Q: A cysteine sits on one of the helices at this site on YgaV, an HTH-type transcriptional regulator from Escherichia coli. The target sequence is: MTELAQLQASAEQAAALLKAMSHPKRLLILCMLSGSPGTSAGELTRITGLSASATSQHLARMRDEGLIDSQRDAQRILYSIKNEAVNAIIATLKNVYCP

The starting antibody Fv is: VH: QVQLVQSGAEVKKPGSSVKVSCKASGYYFLVADISWVRQAPGQGLEWMGRINPYNGNTNYAQKFQGRVTITADKSTSTAYMELSSLRSEDTAVYYCARPQFFWSPPGALGYWGQGTTVTVSS VL: QSVLTQPPSASGTPGQRVTISCSGSSSNIGRYGVNWYQQLPGTAPKLLIYDDNERARGVPDRFSGSKSGTSASLAISGLQSEDEADYYCAAWDSSLGALVFGGGIKLTVL

In silico complex, binder last:
């Protein structure tokens, strides 16, 4: 694989990550998870202000895209960031928009 | 679980310095500021300053400007507060604390260390 | 002495409602959210209320906060013996560029 072909493939992966993050409600969820890993779906619903089902759809999409993971804790599902690049991006955005 | 664990108690003489550590765990260290708050015996809470561990920027209460230095070590997820030219009135419990939500100003301190007692006596 | 003013003490009996006040200015309470902390003896402060009236995680709903102009209040209904503690209000202050606390109020449950 040429150096240019490797860059092009890497750019597609980065673009997919950024596209998966680009929704305002997803950014709120990711902000919450970067500072408080292991947050429940109920708490994330409260943060987004969306319905439980709309929040679940966002969580499912972000999990499918590899951004977050879930873990069962008794009768709750707890979420955390899976891709460490997400943490770094959130920190950068915080320092631009929430100084 | 978000945790802030501080270094142990210190006994210091007037005119010396003290450096208290605060090890953060259970979250991405760089997203949230770390504040330092002290409490003299029988007294109220007093905010000393904060650090943004992402860029190292600090903000100090005017009372402590020139005597306090707050730093952060990204590699160990640890914040430090150093207070110099100690006086007897600096005897206090020193807390590190982090905002519950990092996207707002540093007002709502939702996570606190256990406190470090610093005694300044001759 | 404190930028935010609180009475030094208050008392109540179990089951009663008690209100704890906090007075500030346009540079702090009049502009920024008020936070309330509970401090039990020998422990670190615990966040009770943030952004004037939002309860922190795990805080019972018998604790409530409110604000009018530059004054804020913490109300505790159904007072219990474990509510005996020191209570602090806090807010950011734009003129000082600092977080400011009230002097604290010792609540005694009789």
């Amino acid at each position: 694989m040429t150096e240019l072909a490797q860059l092009q493939a890497s750019a597609e992966q980065a673009a997919a990550l950024l596209k998966a993050m680009s929704h305002p409600k997803r950014l709120l969820i990711l902000c919450m998870l970067s500072g408080s890993p292991g947050t429940s779906a109920g708490e994330l619903t409260r943060i987004t202000g969306l319905s439980a089902s709309a929040t679940s759809q966002h969580l499912a999409r972000m999990r499918d895209e590899g951004l977050i993971d879930s873990q069962r804790d008794a009768q709750r599902i707890l979420y955390s960031i899976k891709n460490e690049a997400v943490n770094a991006i959130i920190a950068t955005l915080k320092n631009v928009y929430c100084p | 679980q978000v945790q802030l664990v501080q270094s142990g108690a210190e006994v210091k003489k007037p005119g010396s310095s003290v450096k208290v550590s605060c090890k953060a765990s259970g979250y991405y260290f760089l997203v949230a500021d770390i504040s330092w708050v002290r409490q003299a015996p029988g007294q109220g809470l007093e905010w000393m300053g904060r650090i943004n561990p992402y860029n190292g920027n600090t903000n100090y209460a005017q009372k402590f400007q020139g005597r306090v230095t707050i730093t952060a070590d990204k590699s160990t997820s640890t914040a430090y507060m150093e207070l110099s030219s100690l006086r007897s009135e600096d005897t206090a419990v020193y807390y590190c604390a982090r905002p519950q939500f990092f996207w707002s100003p540093p007002g709502a301190l939702g996570y606190w260390g256990q406190g470090t007692t610093v005694t300044v006596s001759s | 002495q404190s930028v935010l003013t609180q009475p030094p003490s208050a008392s109540g009996t179990p089951g009663q409602r008690v209100t704890i006040s906090c007075s500030g200015s346009s540079s702090n309470i009049g502009r920024y959210g008020v936070n309330w902390y509970q401090q039990l003896p020998g422990t670190a402060p615990k966040l009770l209320i943030y952004d004037d009236n939002e309860r922190a995680r795990g805080v019972p709903d018998r604790f409530s906060g409110s604000k009018s102009g530059t004054s804020a209040s913490l109300a505790i209904s159904g007072l219990q013996s474990e509510d005996e503690a020191d209570y602090y209000c806090a807010a950011w202050d734009s003129s000082l560029g600092a977080l400011v606390f009230g002097g604290g109020i010792k609540l005694t449950v009789l």

Numbering is sequential along each chain, with H: and L: marking the heavy and light chains and target residues left unprefixed. What kind of evidence is there?

A: None of these binders has been made or assayed, so every structure and outcome is a prediction.

Q: The first step makes H:V31I and H:W103F. The valine rests on S34 and A91, the tryptophan on C31 and M32. What happens?

A: The pair comes out slightly ahead in the prediction and becomes the current lead. H:I31 adds I90 and a backbone hydrogen bond to K94, H:F103 moves to L28, and H:D33 loses its salt bridge with K94. Isoleucine's extra carbon may fill the space better.

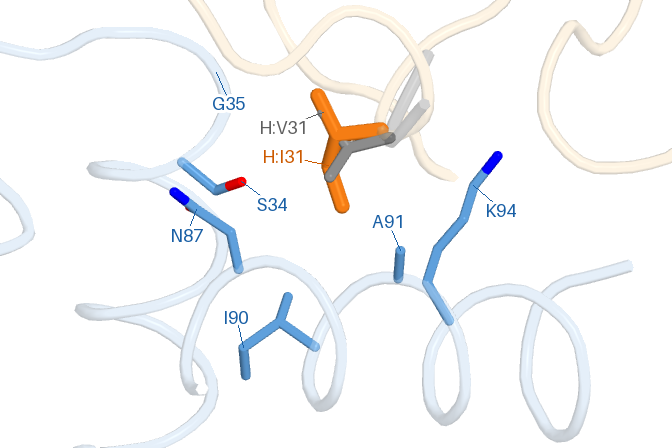
H:V31I near S34, I90, A91 and K94, with the old side chain gray, the new one orange and target residues blue. Here and below, any dashes link polar atoms that lie close in one sampled model; some don't hold up in repeat predictions, and the text doesn't count them.

Q: What about H:Y54F with H:S104L? The tyrosine lies against A91, T92 and N95, hydrogen bonding to T92; the serine grazes C98 and P99.

A: Predicted binding is about the same, so the current lead stays. H:F54 keeps the packing without the hydrogen bond, and H:L104 makes no lasting contact. The tyrosine hydroxyl seems dispensable.

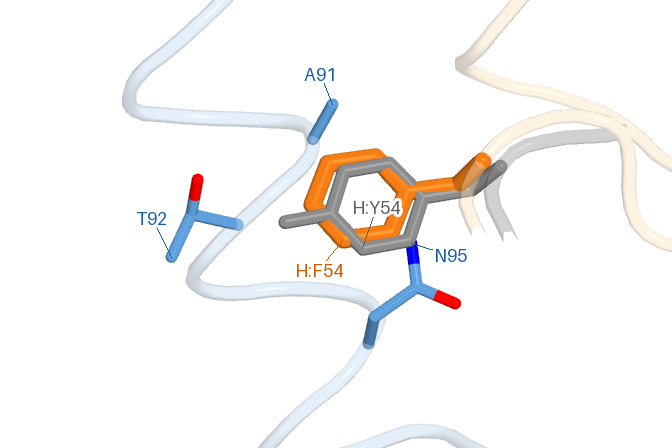
H:Y54F beside A91, T92 and N95.

Q: Next come H:I31E, H:N52H, H:Y54T and H:R98E. The isoleucine and tyrosine share A91, while H:N52 hydrogen bonds to N95 and H:R98 to the G35 backbone.

A: This is expected to be a far weaker binder, with no reliable placement on the target. Putting a charge among nonpolar contacts may contribute.

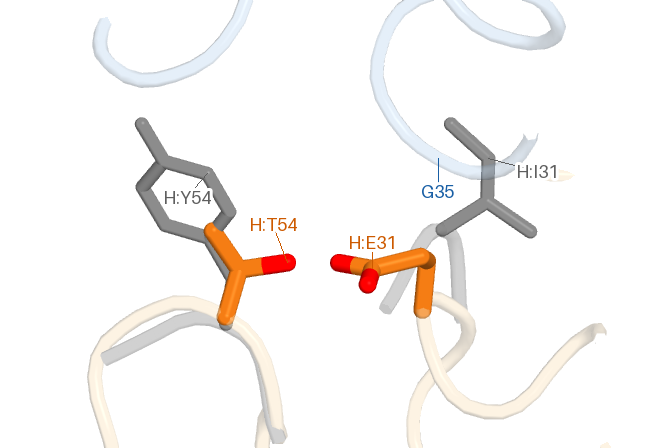
H:I31E and H:Y54T with G35, the old binder overlaid on the new pose.

Q: And H:Y28T with L:E54W? The tyrosine covers N87, A88 and A91 and bonds backbone to backbone with S34; the glutamate pairs with R46.

A: They are predicted to destabilize the complex. H:T28 keeps the backbone bond and adds a hydrogen bond to S34, but the ring's packing goes, and H:I31 slips off S34, I90 and A91. L:W54 leans on R46 without a salt bridge. The new contacts probably cannot repay those losses.

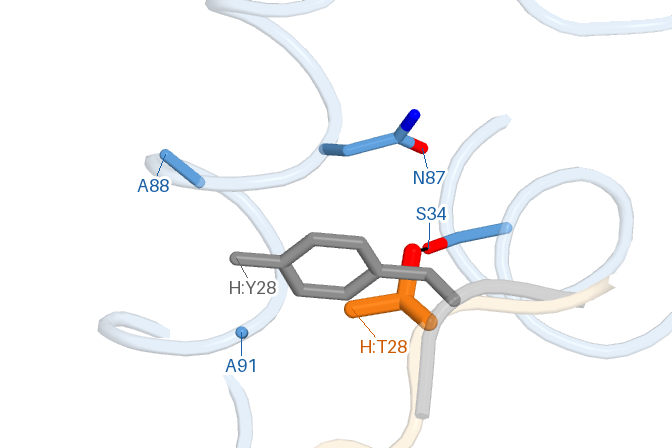
H:Y28T with S34, N87, A88 and A91.

Q: H:Y54L and H:F101E replace one ring on A91, T92 and N95 and another on M32 and I47. How do they fare?

A: They come out behind in the prediction. H:L54 holds only N95, and H:E101 finds no stable partner. Lost nonpolar coverage is a likely cause.

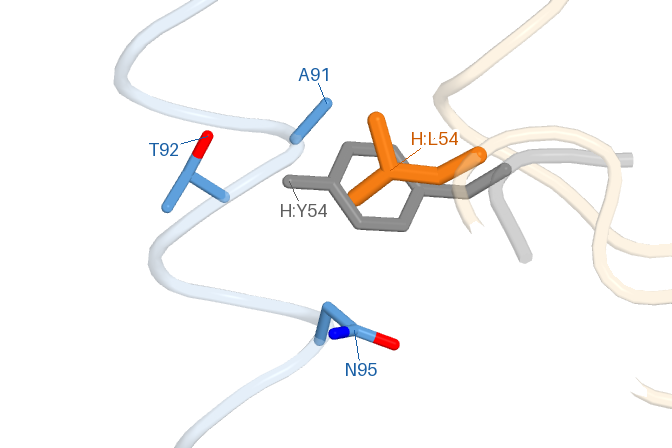
H:Y54L beside A91, T92 and N95.

Q: Suppose H:I31V joins H:F102W. The isoleucine touches S34, I90 and A91, the phenylalanine C31, G35 and K94.

A: A much weaker binder is expected. H:V31 loses I90 and the K94 bond. H:W102 reaches C98 and hydrogen bonds to the C31 backbone, but H:Y28 leaves A91 and H:Y111 loses its bond to S36. The larger ring may displace its neighbors.

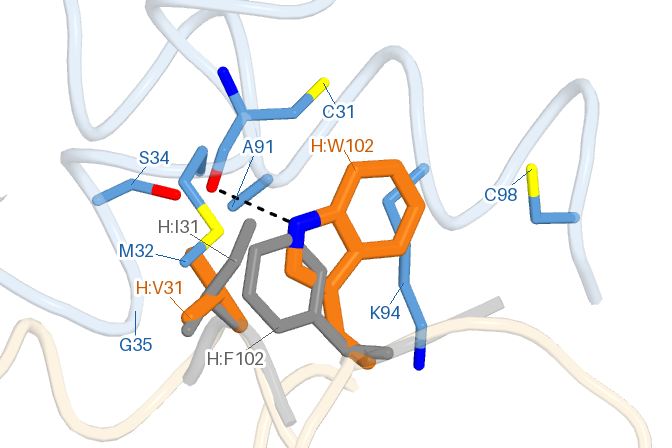
H:I31V and H:F102W among C31, S34, A91, K94 and C98.

Q: What of H:I31Q, H:Q100F, H:F102W and L:R57K? H:I31 and H:F102 both meet K94, H:Q100 has no regular contact, and L:R57 sits near the like-charged R76.

A: The set falls far behind in the prediction. Its docking is too uncertain for contacts to explain why.

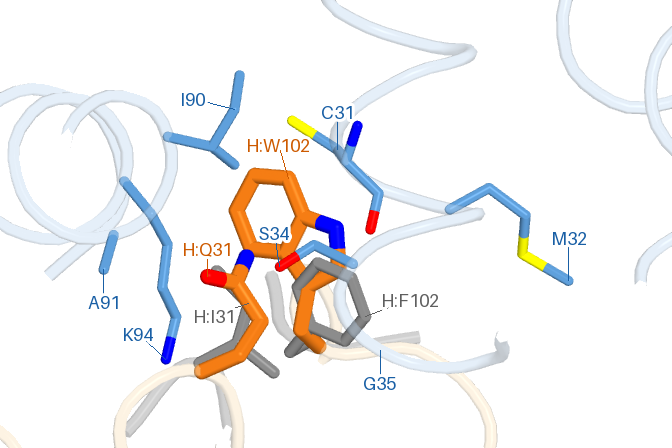
H:I31Q and H:F102W near C31, S34, I90 and K94.

Q: H:F101W alters the ring on M32 and I47, and H:P105I a proline clear of the target. The result?

A: The complex is predicted to be destabilized. H:W101 keeps the same partners, and H:I105 merely brushes P99. The cost may lie elsewhere, since the H:Y111 bond to S36 and the L:E54 bridge to R46 disappear.

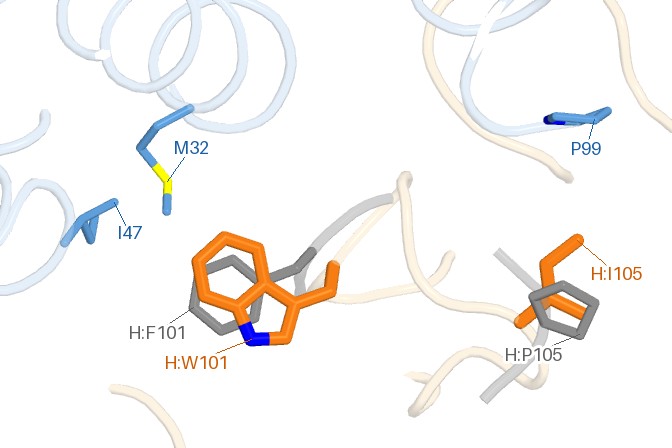
H:F101W and H:P105I with M32, I47 and P99.

Q: How about H:I31L and L:E54K, changing the residue on S34, I90 and A91 and the partner of R46?

A: Expected binding is far weaker. Leucine keeps that packing, but its K94 bond goes, as do the bonds from H:Y28 to S34 and H:Y54 to T92. L:K54 leaves R46. Different branching and charge repulsion could both matter.

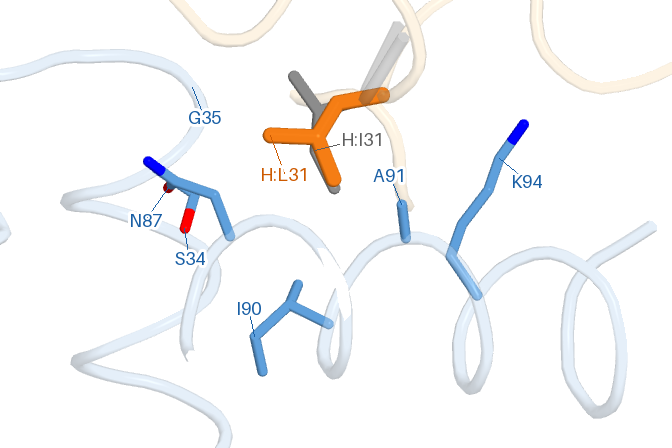
H:I31L among S34, I90, A91 and K94.

Q: This step combines H:A32L, H:Y54F, H:P106R and L:R31K. Only the tyrosine has steady contacts, with A91, T92 and N95.

A: It comes out ahead in the prediction, and all four changes enter the current lead. H:F54 retains the packing, H:L32 grazes G35 and K94, and the other two stay off the target. H:I31 now packs against K94, and H:F102 shifts from G35 toward L28 and M32. That resettling may help, though no single change can be credited.

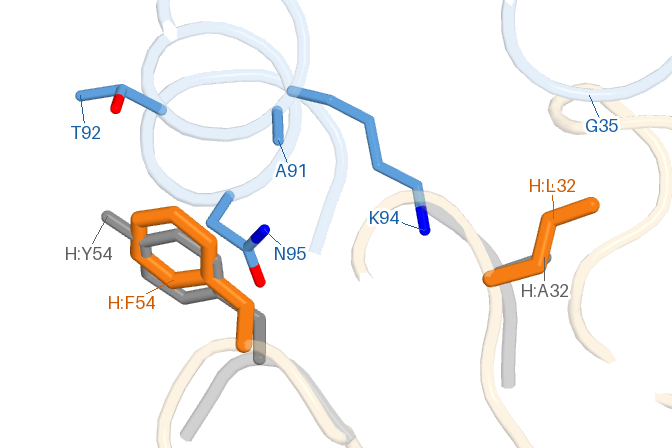
H:Y54F and H:A32L with G35, A91, T92, K94 and N95.

Q: And H:L30T with H:N52D? The leucine skims A91 and N95; the asparagine hydrogen bonds to N95.

A: The pair is predicted to destabilize the complex. H:T30 only brushes A91, and H:D52 loses the N95 bond, although H:N55 gains one. The amide may suit this spot better than a charge.

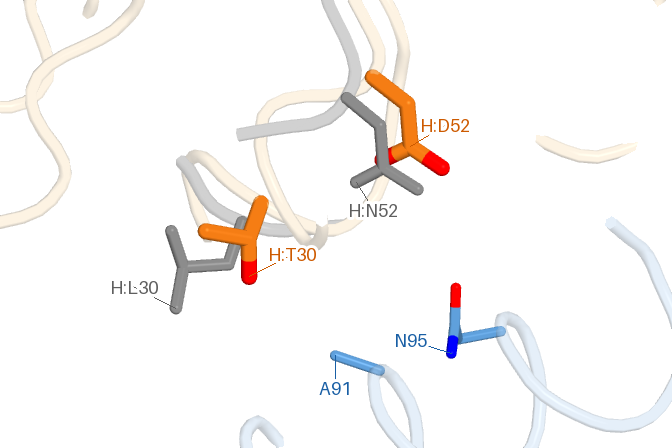
H:N52D and H:L30T beside A91 and N95.

Q: Next are H:I31V, H:F54Y, H:F102W and L:N53D. The first two positions share A91, H:F102 touches L28, C31 and M32, and L:N53 lacks a steady partner.

A: This should be a weaker binder, by the prediction. H:Y54 regains the T92 bond, but H:V31 loses packing on I90 and K94, and H:W102 trades L28 and M32 for I90, K94 and C98. L:D53 remains unengaged. The rearranged packing probably fits less well.

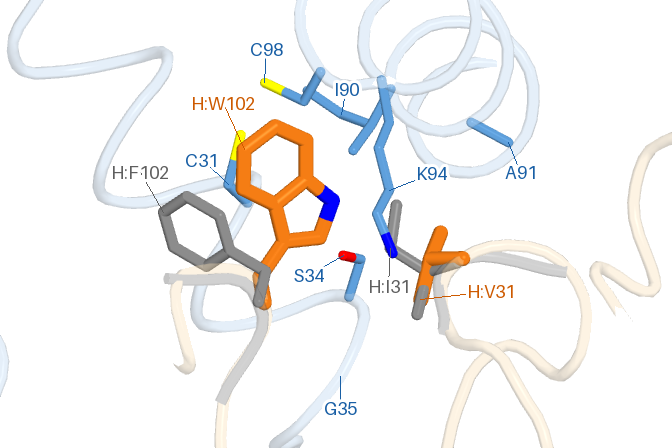
H:I31V and H:F102W near C31, I90, A91, K94 and C98.

Q: What do H:Y27W and H:F101S do? The tyrosine lies on G35 and P37, the phenylalanine on M32.

A: They are predicted to stabilize the complex, and both join the current lead. H:W27 keeps G35 and H:S101 keeps M32, while H:F103 gains L28 and C31 and H:F102 turns toward K94. A smaller residue may give these neighboring rings room, but the tryptophan could also contribute.

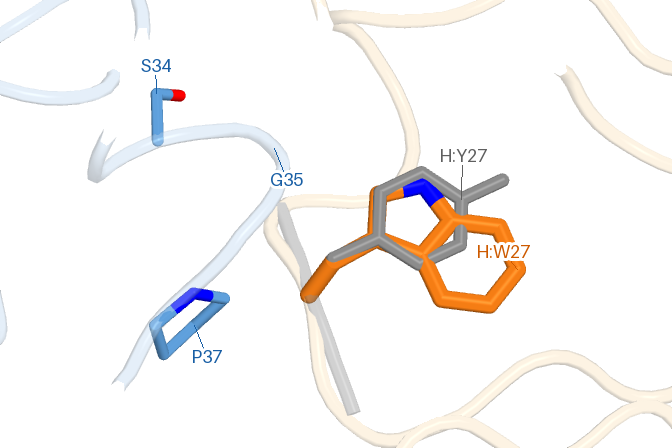
H:Y27W with S34, G35 and P37.

Q: Consider H:G26W, H:I31L, H:N52H and H:F103M. The glycine grazes P37, the isoleucine spans S34, I90, A91 and K94, the asparagine bonds to N95, and the phenylalanine covers L28, C31, M32 and I47.

A: The design lands far behind in the prediction, without a trustworthy pose. Disturbing several anchors together is a plausible cause.

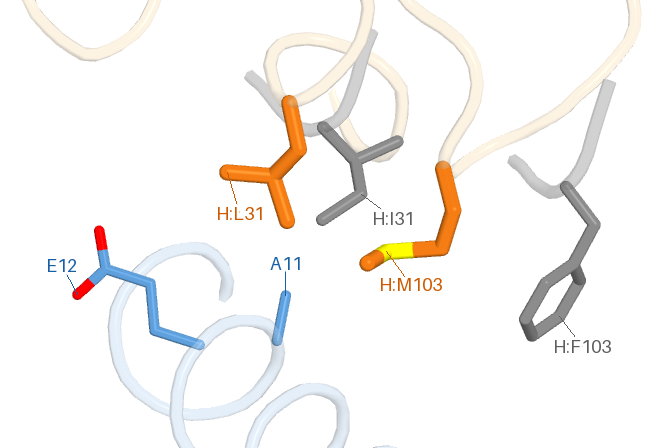
H:I31L and H:F103M with A11 and E12, the old binder overlaid on the new pose.

Q: H:W27Y, H:I31V, H:L32A and H:F103W restore starting residues where the current lead meets G35, I90 and the C31 patch. What follows?

A: A far weaker binder is expected. H:Y27 regains P37, but H:V31 holds only A91, H:A32 loses touch, and H:W103 swings to C98. Leaving the nonpolar patch probably hurts, despite the restored salt bridge from H:D33 to K94.

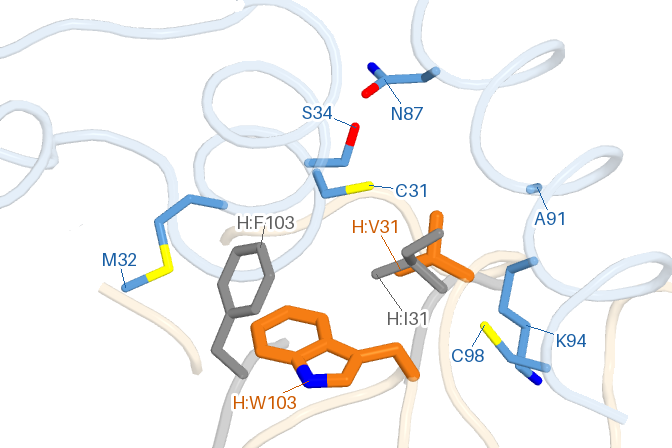
H:I31V and H:F103W among C31, M32, A91 and C98.

Q: What about H:W27T, H:Y28S, H:D33Q and H:F102D? The three rings cover G35, the A91 area, and C31 with K94; the aspartate just reaches K94.

A: They are predicted to destabilize the complex greatly, and no clear binding mode emerges. Small polar groups presumably cannot replace so much aromatic surface.

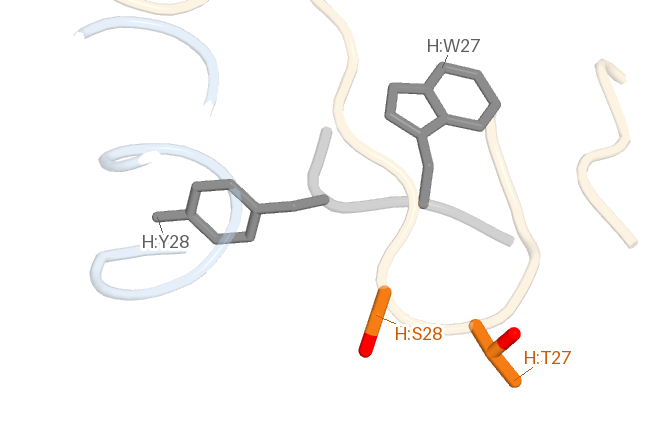
H:Y28S and H:W27T, with the old binder superimposed on the new pose.

Q: And H:Y28R, H:I31N, H:F54Y and H:F103L? The first three positions surround A91, and the fourth covers the C31 patch.

A: These come out far behind in the prediction. The placement is unreliable, so I can only infer that polar side chains at H:28 and H:31 fit poorly.

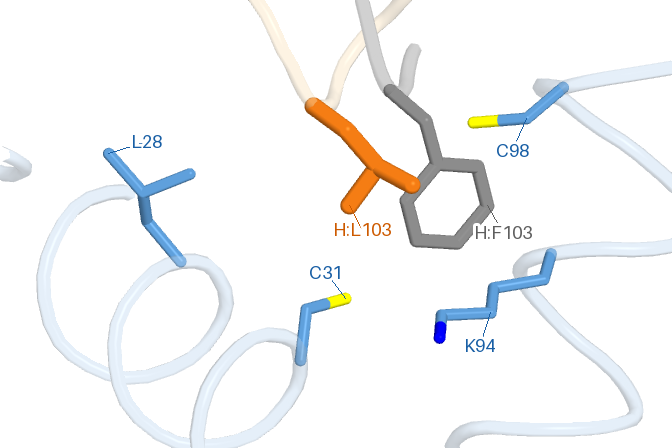
H:F103L with L28, C31, K94 and C98, the old binder overlaid on the new pose.

Q: How do H:F54Y and H:F102W fare together? One ring lies on A91, T92 and N95, the other on C31 and K94.

A: The expected result is a weaker binder. H:Y54 bonds to T92 and H:W102 adds C98, but H:Y28 loses A91 and H:F103 loses C31. Tryptophan's bulk is the likelier cause, since the hydroxyl seemed to matter little earlier.

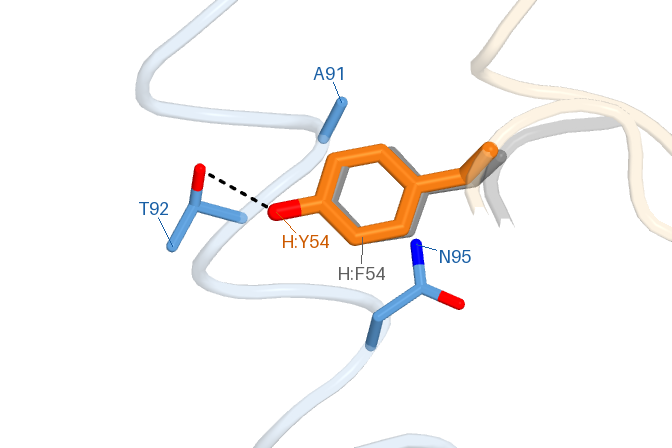
H:F54Y beside A91, T92 and N95.

Q: H:Y28E and H:N52I replace the ring on N87, A88 and A91 and the amide bonded to N95. What happens?

A: Strong destabilization is predicted, with no dependable pose. Removing both ring packing and a hydrogen bond may explain it.

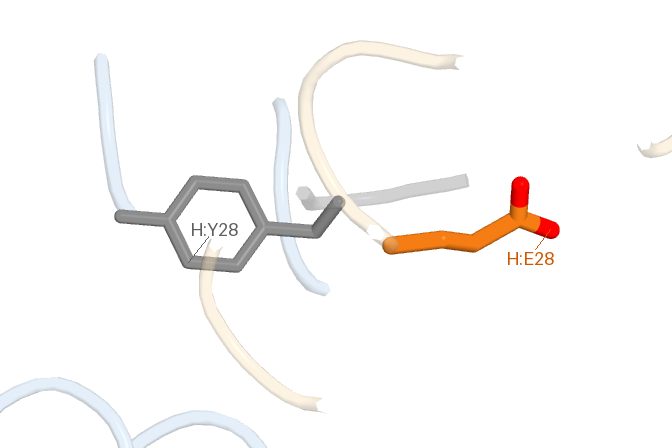
H:Y28E, with the old binder superimposed on the new pose.

Q: Which design is best overall?

A: The current lead, which carries H:Y27W, H:V31I, H:A32L, H:Y54F, H:F101S, H:W103F, H:P106R and L:R31K. Its interface is confidently modelled, and it is expected to be a far stronger binder than the start. Its sequence is: VH: QVQLVQSGAEVKKPGSSVKVSCKASGWYFLILDISWVRQAPGQGLEWMGRINPFNGNTNYAQKFQGRVTITADKSTSTAYMELSSLRSEDTAVYYCARPQSFFSPRGALGYWGQGTTVTVSS VL: QSVLTQPPSASGTPGQRVTISCSGSSSNIGKYGVNWYQQLPGTAPKLLIYDDNERARGVPDRFSGSKSGTSASLAISGLQSEDEADYYCAAWDSSLGALVFGGGIKLTVL

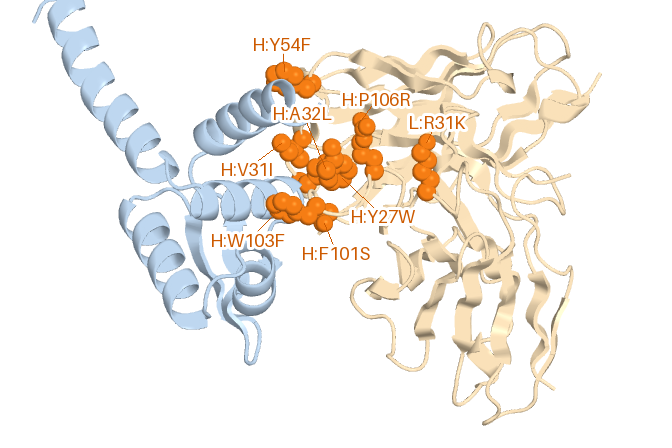
The final complex, with the target pale blue, the binder pale orange and side chains that differ from the start as orange spheres.

Q: So what does this target want from a binder?

A: The predictions favor closely fitted nonpolar packing from the heavy chain. That means isoleucine at H:31 against S34, I90, A91 and K94, aromatic rings at H:28 and H:54 around A91, and phenylalanines at H:102 and H:103 around C31. They also favor tryptophan at H:27 paired with serine at H:101, and keeping the hydrogen bonds from H:N52 to N95 and H:R98 to G35.

They disfavor designs with tryptophan at H:102, small or charged residues at H:28, or replacements for H:I31, H:N52 or L:E54. Because every step bundles changes, each single-position preference remains an inference.